# Fitting an antibody to an acidic helical surface

An acidic helix is an awkward surface to bind: its carboxylates are well hydrated, and covering them costs energy unless the binder supplies replacement partners. This site, on a DUF4298 domain-containing protein from an unclassified Streptococcus, mixed such groups with aromatic rings and neutral amides. The binder was an antibody Fv. All structures and binding outcomes here were computed, and none was measured.

Target sequence: MEVSKLKKLQKMEEAYAAFLPHLEAFSRELEQFQEAYQEYAQLREYYGSEDWWSLSEELSEDYKCGVLSQDRLYNLIQDHDELIADLLELSHRMYRNR

Starting Fv: VH: QVQLQESGPGLVAPSQSLSITCTVSGFSLRDNHVNWVRQPPGKGLEWLGMILKGGGTFYNSALKSRLSISKDNSKSQVFLKMNSLHTDDTARYYCAREEDSSADYWGQGTTLTVSS VL: DIVLTQSPASLSASVGETVTITCRASGNVRRSFAWYQQKQGKSPQLLVYYASFLEDGVPSRFSGSGSGTQYSLKINSLQPEDFGSYYCQHGKGKSRTFGGGTKLEIK

This is the structural model for those sequences.
């Protein structure tokens, strides 16, 4: 029995053990992300809505934090859209290697 | 169908103020950010600032003390104001719609000449 | 403020050649990166957004790539209509800085 074949088998066992936890963690987080995505959709619709504009103009600066700030929802949406681009590229690569 | 068109004074004396209007059609200013960009003759593009669909503004830090961007959503107009003009502000001024963190539609630009 | 260093500033090439223009960002822009073409006397036109997505109507001989702080635009098999100026731009955070530009001229 060739020693080189046994060394390759060991490297493949090591690769399997190294990759499997990442696959499992990503699958679990993807499921949780999908379950939470309706909350994102509500926030996206709220940003720049009539209610958002009205409250931003009428409330004191103490209430202009969180989702009424100029930055919080802007940053969330920008980060979300960047993630879409990453996921599209990753999904294309994964599909080619199936 | 998406269009942006800049209109401005053309010629302005140094130390005075610039006011340029960007009129948009084919989209709502509630749905997209709008950027302002200028280009001096024979030179590159310089980002001036932007107004978010939510009304916030960001500016080029080198020009921030002289710039003001505002909009009127109901009139489909975005406004650029720049104070304390000098001859280096001579350029073609563009407004551009932002989609996907990039400028997908541009106006034709309007030329500003600052001359004594 | 993120600074973009675009190179080369000018480039001479023949029709049919392949050229690459590069842009380095002073901070991580996470693929929020665009490329524009500007022909003499015209407004800029978007070629690439999110580092590698082609805008509708852009020929497939154009391709963008990169991540983090390093980005490139590649033009395969140059055509006469490809000569002009090219600009990179980032879209991360609270600024939209342009690179200094590249003039692509016919040899």
């Amino acid at each position: 029995m060739e020693v080189s074949k046994l060394k390759k088998l060991q490297k493949m066992e090591e690769a399997y053990a190294a990759f499997l936890p990442h696959l499992e963690a990503f699958s679990r987080e993807l499921e949780q992300f999908q379950e939470a995505y309706q909350e994102y959709a509500q926030l996206r619709e709220y940003y720049g809505s009539e209610d958002w504009w009205s409250l931003s103009e009428e409330l004191s600066e103490d209430y202009k934090c969180g989702v009424l700030s100029q930055d919080r929802l802007y940053n969330l949406i920008q980060d979300h859209d960047e993630l879409i681009a990453d996921l599209l590229e990753l999904s294309h690569r994964m599909y080619r290697n199936r | 169908q998406v269009q942006l068109q800049e209109s401005g004074p053309g010629l302005v004396a140094p130390s005075q103020s610039l006011s340029i209007t960007c009129t948009v059609s084919g989209f709502s200013l509630r749905d997209n950010h709008v950027n302002w960009v200028r280009q001096p003759p024979g030179k590159g593009l310089e980002w001036l600032g932007m107004i978010l669909k939510g009304g916030g503004t960001f500016y080029n830090s080198a020009l921030k003390s002289r710039l003001s961007i505002s909009k009127d959503n109901s009139k489909s107009q975005v406004f650029l104001k720049m104070n304390s003009l000098h001859t280096d502000d001579t350029a073609r001024y563009y407004c551009a719609r932002e989609e996907d963190s990039s400028a997908d539609y541009w106006g034709q630009g309007t030329t500003l000449t600052v001359s004594s | 403020d993120i600074v973009l260093t675009q190179s080369p500033a000018s480039l001479s090439a023949s029709v049919g050649e392949t050229v690459t223009i590069t842009c380095r960002a002073s901070g991580n822009v996470r693929r929020s990166f665009a490329w524009y073409q500007q022909k003499q006397g015209k407004s800029p036109q978007l070629l690439v957004y999110y580092a590698s997505f082609l805008e509708d109507g852009v020929p497939s001989r154009f391709s963008g790539s990169g991540s983090g702080t390093q980005y490139s635009l590649k033009i395969n098999s140059l055509q006469p209509e490809d000569f002009g100026s090219y600009y990179c731009q980032h879209g991360k955070g609270k600024s939209r800085t342009f690179g200094g530009g590249t003039k692509l001229e016919i040899k």

H: and L: mark the binder's heavy and light chains, and unprefixed residues belong to the target. Numbering is sequential along each chain. Each variant was built on the template, the best design up to that point, and compared with it.

## 1. L:p.Lys92Glu

Computationally, the binder carrying L:p.Lys92Glu bound less favorably than the starting template. In CDR-L3, L:Lys92 had lain against Glu82 and formed a salt bridge with it. The variant could not be placed reliably, plausibly because reversing the charge set two carboxylates against each other. The lysine stayed.

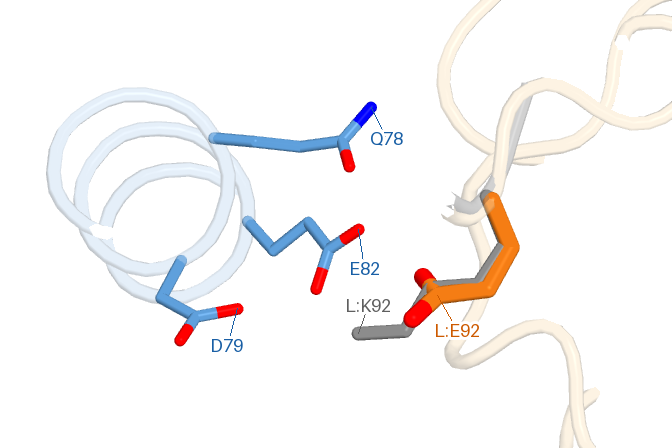
L:p.Lys92Glu laid onto the earlier pose, with the old side chain gray, the new one orange, and target Gln78, Asp79 and Glu82 blue. Here and below, any dashes link polar atoms that lie close in one sampled model; the description keeps to bonds found in a majority of the models.

## 2. H:p.Lys53Asp + H:p.Ser101Tyr

Following H:p.Lys53Asp + H:p.Ser101Tyr, the binder was predicted to bind more tightly, and it became the template. In CDR-H2, H:Lys53 had rested on Tyr47 with its positive charge close to Arg44. Aspartate removed that pairing of like charges and only grazed Tyr47.

In CDR-H3, H:Ser101 had hydrogen-bonded to Gln78, whereas the larger tyrosine packed against Gln78 and Asp81 and hydrogen-bonded to Asp81. CDR-L1 also gained packing, while framework H:Lys71 left Trp53. Either mutation, or both, could have supplied the gain.

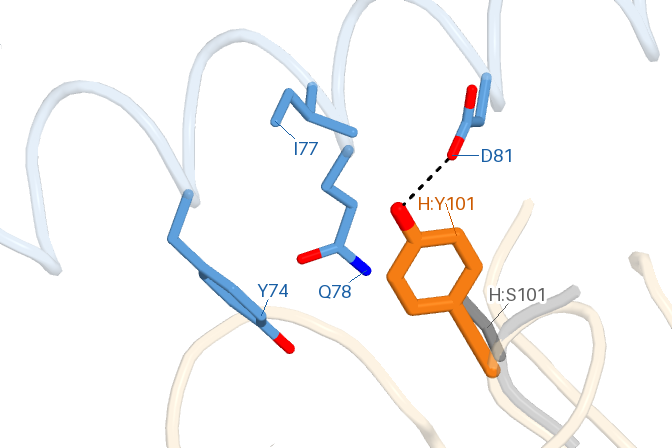
H:p.Ser101Tyr with target Tyr74, Ile77, Gln78 and Asp81.

## 3. L:p.Gly91Ser + L:p.Lys94His

The L:p.Gly91Ser + L:p.Lys94His variant was a keeper, with better predicted binding. Within CDR-L3, L:Ser91 preserved the backbone hydrogen bond to Gln78, while L:His94 gave up the lysine's salt bridge to Asp71 but lay against both Asp71 and Tyr74. L:Arg31 and L:Ser32 gained backbone hydrogen bonds with Glu82, and L:Gly93 lost one with Tyr74. The pair may have seated the light chain better, and both mutations went forward.

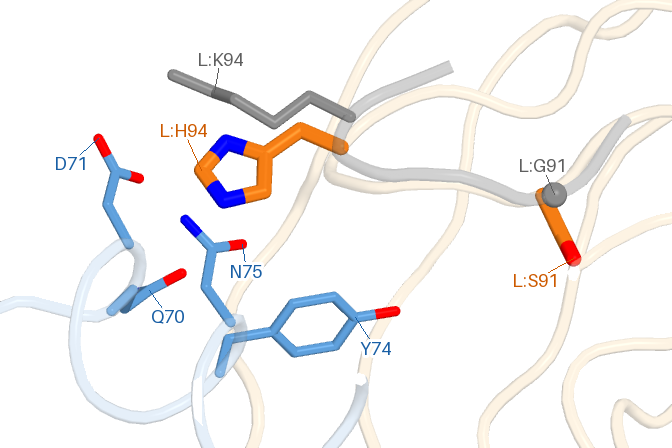
L:p.Gly91Ser + L:p.Lys94His with target Gln70, Asp71, Tyr74 and Asn75.

## 4. H:p.Phe58Val

For this binder, H:p.Phe58Val was binding-neutral in the prediction and was not adopted. The CDR-H2 phenylalanine had leaned on Tyr74, whereas the shorter valine found no lasting contact, and L:Arg31 also stopped packing against Glu89. The phenyl ring's contact apparently contributed little.

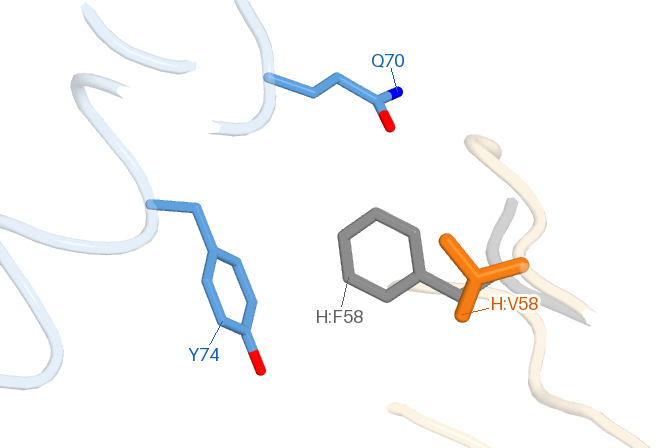
H:p.Phe58Val with target Gln70 and Tyr74.

## 5. L:p.Arg30Asn

Applied to this binder, L:p.Arg30Asn was predicted to be strongly detrimental and was rejected. From CDR-L1, L:Arg30 had packed against Glu82 and formed salt bridges with Glu82 and Asp86. With asparagine, no dependable pose emerged. A neutral amide cannot make those ion pairs, but that alone did not establish the cause of so large a decline.

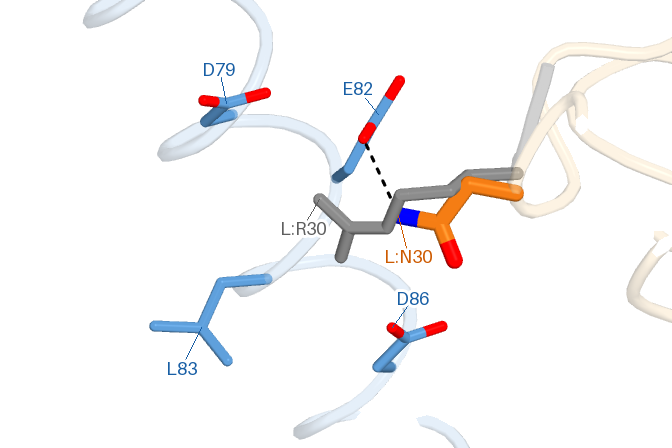
L:p.Arg30Asn with target Asp79, Glu82, Leu83 and Asp86.

## 6. H:p.Tyr101Met

Computationally, the binder carrying H:p.Tyr101Met bound far less favorably than the template, so the tyrosine remained. It had covered Gln78 and Asp81 and hydrogen-bonded to the latter, while the variant had no convincing placement. Flexible methionine offers neither a flat ring nor a hydrogen-bond donor, suggesting that hydrophobic bulk was insufficient here.

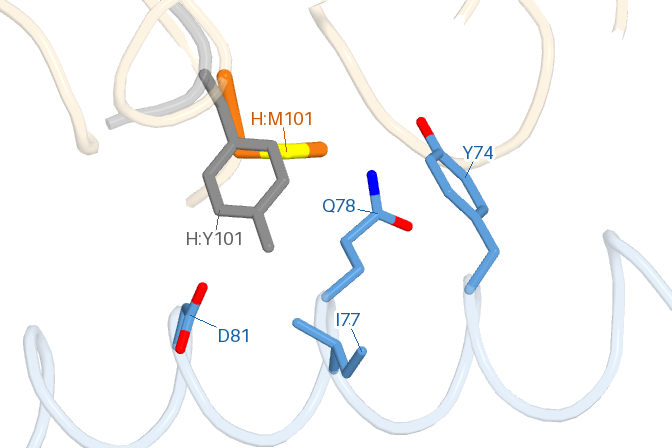
H:p.Tyr101Met with target Tyr74, Ile77, Gln78 and Asp81.

## 7. L:p.Ser95Asp + L:p.Arg96Trp

Following L:p.Ser95Asp + L:p.Arg96Trp, the binder was expected to bind about as tightly as the template, which stayed unchanged. Neither serine nor aspartate at L:95 engaged the target steadily. Next door in CDR-L3, tryptophan lost the arginine's hydrogen bond to Tyr74 without replacing it. That bond seemed dispensable, at least in this combination.

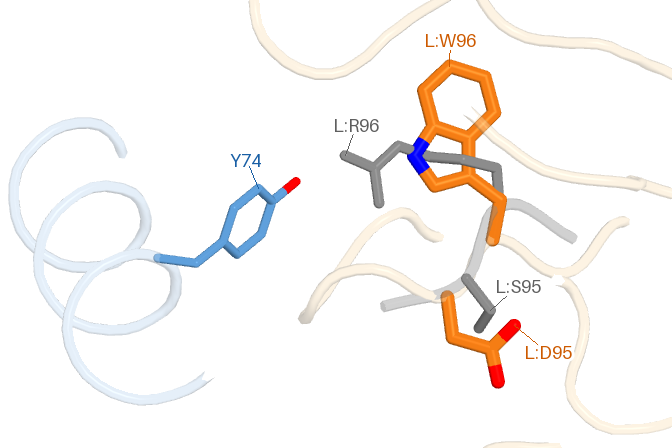
L:p.Ser95Asp + L:p.Arg96Trp with target Tyr74.

## 8. L:p.Arg30Lys + L:p.Ser91Asp

The L:p.Arg30Lys + L:p.Ser91Asp variant was dropped, with far worse predicted binding. The template had L:Arg30 paired with Glu82 and Asp86 and the L:Ser91 backbone bonded to Gln78, but the variant's pose was unresolved. Lysine kept the charge with a different geometry, and aspartate added a carboxylate near an acidic helix. Either could have done the damage.

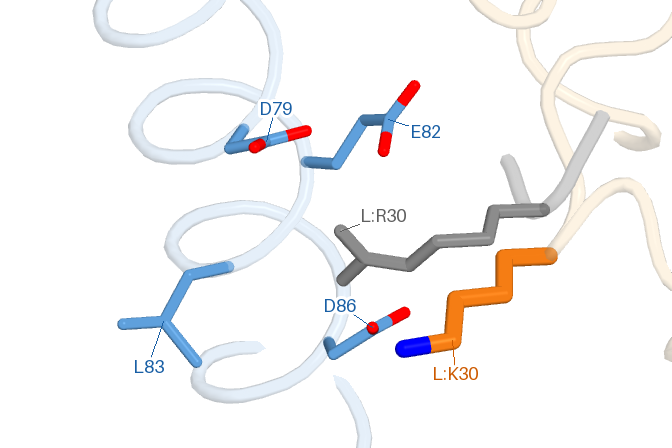
L:p.Arg30Lys with target Asp79, Glu82, Leu83 and Asp86.

## 9. L:p.Gly93Ile

For this binder, L:p.Gly93Ile hindered modelled binding and was set aside. Isoleucine retained the backbone hydrogen bond to Gln78 and added contact with Asn75, but neighboring L:Lys92 no longer packed against Glu82. A β-branched residue permits fewer backbone conformations than glycine, so it may have strained CDR-L3.

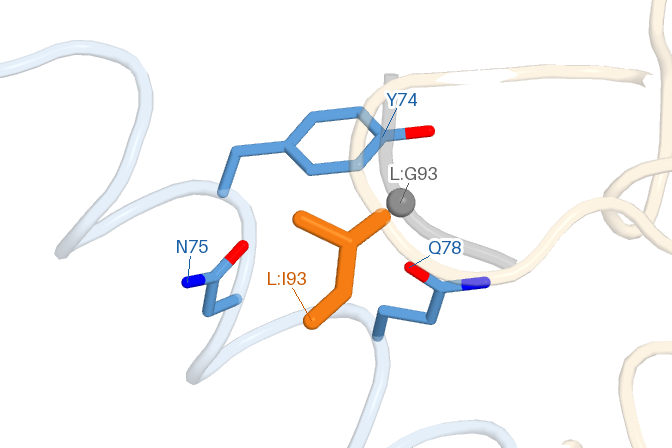
L:p.Gly93Ile with target Tyr74, Asn75 and Gln78.

## 10. L:p.Val29Ala

Applied to this binder, L:p.Val29Ala was predicted to be detrimental, and valine was retained. Both residues merely brushed Glu82, yet the variant lost the backbone hydrogen bond between L:Arg31 and Glu82. The effect was probably indirect, with valine's bulk supporting the shape of CDR-L1.

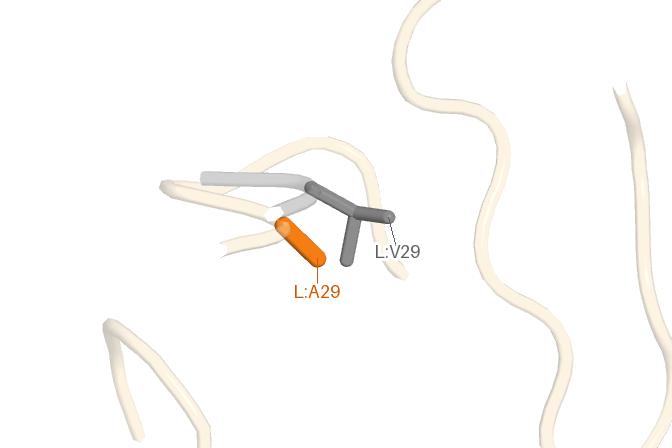
L:p.Val29Ala, with no target residue near enough to draw.

## 11. H:p.Glu98Met + H:p.Tyr101Arg

Computationally, the binder carrying H:p.Glu98Met + H:p.Tyr101Arg bound much less favorably and was discarded. In CDR-H3, H:Glu98 had scarcely reached Tyr74, while H:Tyr101 had engaged Gln78 and Asp81. No reliable pose survived, although both mutations made the binder more positive. Loss of the tyrosine was a reasonable suspect given variant 6, but the two effects were not separated.

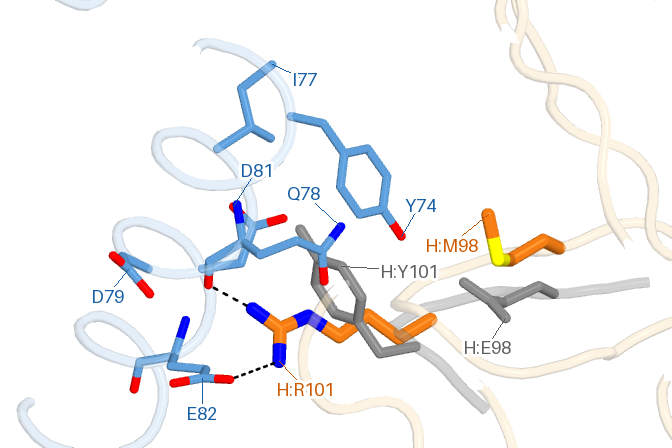
H:p.Glu98Met + H:p.Tyr101Arg with target residues including Tyr74, Gln78, Asp81 and Glu82.

## 12. L:p.Arg96Leu

Following L:p.Arg96Leu, the binder was predicted to bind less tightly, so arginine stayed. Leucine lost the hydrogen bond to Tyr74 and made no stable contact. Packing of H:Phe58 on Tyr74 and of L:Lys92 on Glu82 disappeared too. Because variant 7 had lost the same bond without penalty, these wider changes seemed the likelier explanation.

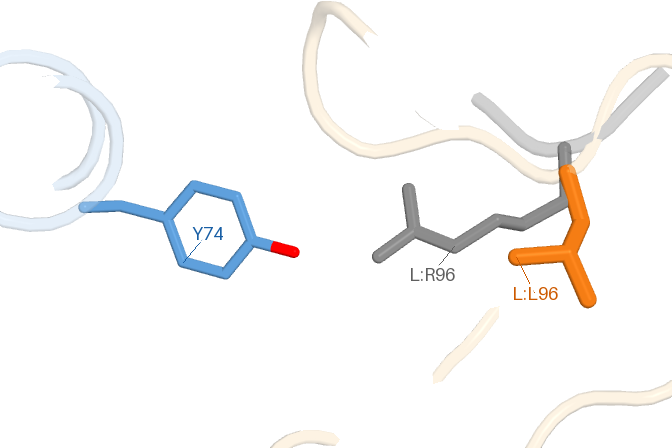
L:p.Arg96Leu with target Tyr74.

## 13. H:p.Gly54Ile

The H:p.Gly54Ile variant was kept as the new template, with better computed binding. In CDR-H2, glycine had made only glancing contact with Trp53, whereas isoleucine settled against Tyr47, Gly48 and Trp53. Covering this aromatic patch with a nonpolar side chain probably provided the benefit.

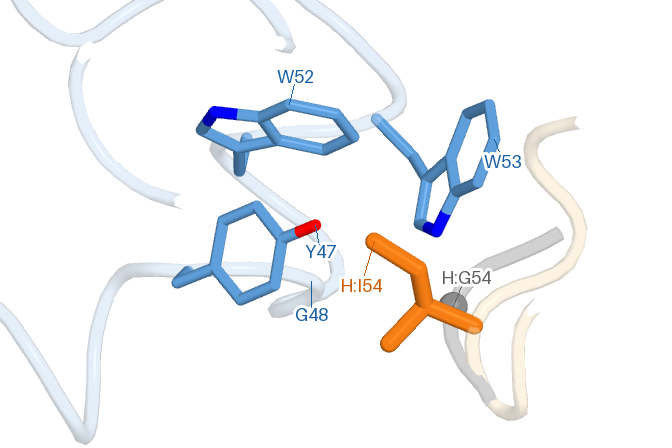
H:p.Gly54Ile with target Tyr47, Gly48, Trp52 and Trp53.

## 14. L:p.Arg30Gly

For this binder, L:p.Arg30Gly was predicted to be binding-neutral and was not carried forward. In the current template, L:Arg30 formed salt bridges with Asp79, Glu82 and Asp86, while glycine hardly met Glu82. That glutamate also lost its backbone hydrogen bond with L:Ser32 and its packing with L:Lys92. The contacts did not explain why glycine was tolerated when asparagine, on an earlier template, was not.

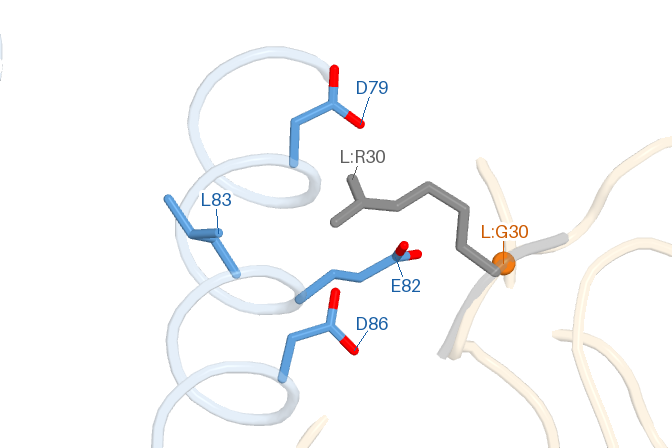
L:p.Arg30Gly with target Asp79, Glu82, Leu83 and Asp86.

## 15. H:p.Phe58His + H:p.Tyr101Glu

Applied together, H:p.Phe58His + H:p.Tyr101Glu were predicted to be highly detrimental and were rejected. Histidine abandoned Tyr74 and just skimmed Gln70. Glutamate still lay against Gln78 but lost the tyrosine's contacts with Asp81 and brought its charge up against Glu82. CDR-L1 also shed contacts with Gln78 and Glu82. Repulsion was a plausible contributor, though the histidine's share remained unknown.

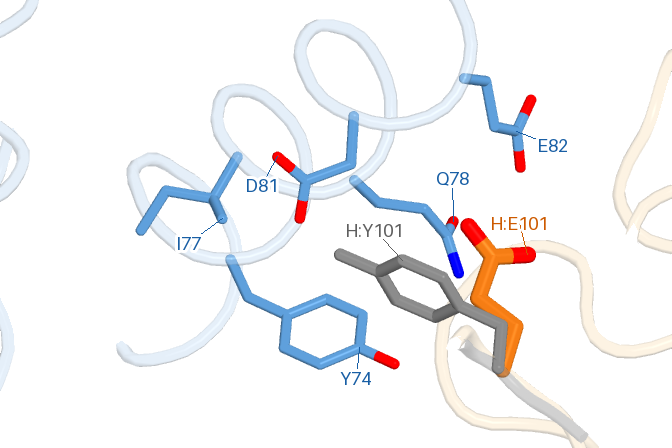
H:p.Tyr101Glu with target residues including Gln78, Asp81 and Glu82.

## 16. H:p.Phe58Tyr

Computationally, the binder carrying H:p.Phe58Tyr bound more favorably and became the template. Tyrosine kept the ring against Tyr74, added packing with Gln70, and hydrogen-bonded to Gln70 and Asp71. Nearby, H:Leu52 and the H:Thr57 backbone engaged Gln70, and H:Asp53 formed a salt bridge with Arg44, although L:His94 lost a hydrogen bond to Asp71. Since removing the ring had cost little in variant 4, the hydroxyl's bonds probably made the difference by anchoring CDR-H2.

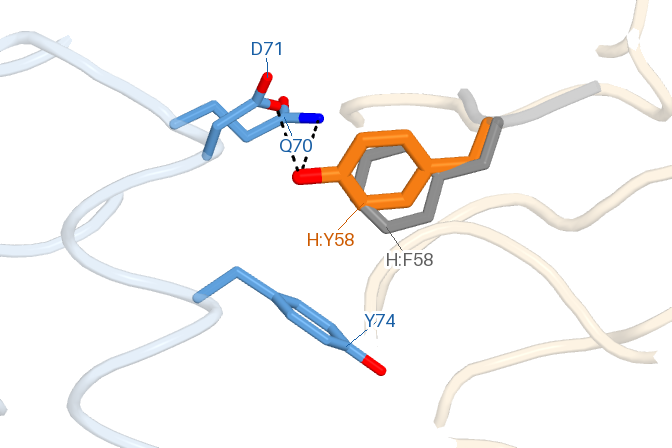
H:p.Phe58Tyr with target Gln70, Asp71 and Tyr74.

## 17. H:p.Leu52Ile + H:p.Tyr58Asn

Following H:p.Leu52Ile + H:p.Tyr58Asn, the binder was expected to bind less tightly, and the template stood. Isoleucine held Tyr74 but released Gln70, and asparagine maintained none of the tyrosine's contacts. H:Asp53 exchanged Arg44 for Tyr47, while H:Ile54 and H:Thr57 lost their backbone hydrogen bonds to the target. The pair appeared to unsettle CDR-H2, which new packing of H:His33 against Tyr74 did not offset.

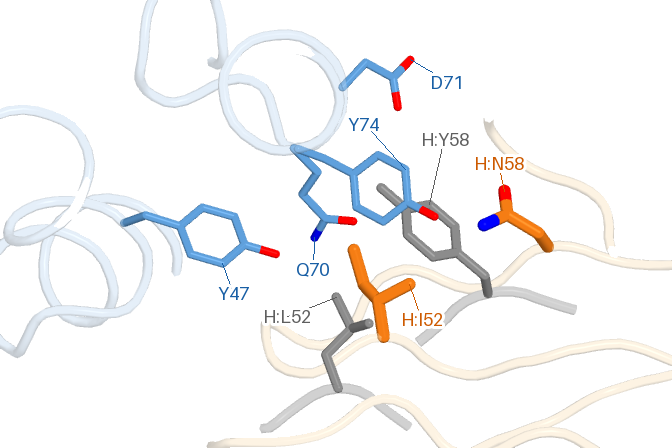
H:p.Leu52Ile + H:p.Tyr58Asn with target Tyr47, Gln70, Asp71 and Tyr74.

## 18. H:p.Ile54Ser + L:p.Ser52His

The H:p.Ile54Ser + L:p.Ser52His variant was dropped for weaker predicted binding. H:Ile54 had covered Tyr47, Gly48, Trp52 and Trp53, with a backbone hydrogen bond to Trp53. Serine kept only the packing against Trp53, and its neighbors lost contacts with Arg44 and Gln70. In CDR-L2, histidine turned a marginal contact with Glu89 into packing and a hydrogen bond, and CDR-L3 gained bonds to Asp71 and Tyr74. These gains apparently failed to repay the losses around CDR-H2.

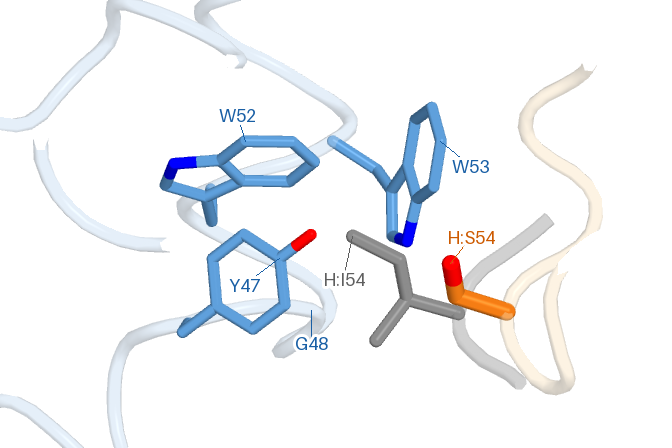
H:p.Ile54Ser with target Tyr47, Gly48, Trp52 and Trp53.

## The resulting design and what the site favored

The best design was variant 16, carrying H:p.Lys53Asp + H:p.Gly54Ile + H:p.Phe58Tyr + H:p.Ser101Tyr + L:p.Gly91Ser + L:p.Lys94His. Its predicted binding was far better than that of the starting Fv, with moderate confidence in the modelled interface.

Final Fv: VH: QVQLQESGPGLVAPSQSLSITCTVSGFSLRDNHVNWVRQPPGKGLEWLGMILDIGGTYYNSALKSRLSISKDNSKSQVFLKMNSLHTDDTARYYCAREEDYSADYWGQGTTLTVSS VL: DIVLTQSPASLSASVGETVTITCRASGNVRRSFAWYQQKQGKSPQLLVYYASFLEDGVPSRFSGSGSGTQYSLKINSLQPEDFGSYYCQHSKGHSRTFGGGTKLEIK

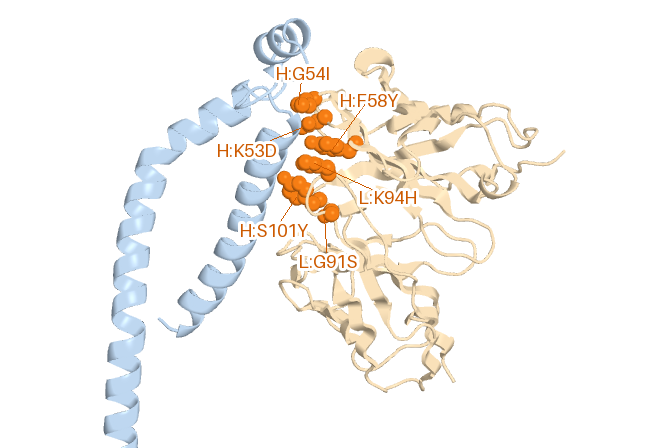
The whole final complex, with the target pale blue, the binder pale orange, and side chains that differ from the start as orange spheres.

On the heavy chain, the predictions favored a nonpolar side chain at H:54 against the Tyr47, Trp52 and Trp53 patch, and tyrosines that both packed and hydrogen-bonded: H:58 at Gln70, Asp71 and Tyr74, and H:101 at Gln78 and Asp81. Aspartate at H:53 complemented Arg44, although it was never tested alone.

On the light chain, they favored positive charge facing Asp79, Glu82, Asp86 and Glu89, most clearly at L:Lys92. L:Arg31 formed salt bridges but went untested, and the evidence for L:Arg30 was mixed. Backbone bonds from L:91 and L:93 held Gln78, while L:Val29, L:Gly93 and L:Arg96 seemed to support the contacts around them.

The predictions argued against placing carboxylates near Glu82, replacing H:Tyr101, putting asparagine at L:30, or gaining one new contact at the expense of a well-seated loop.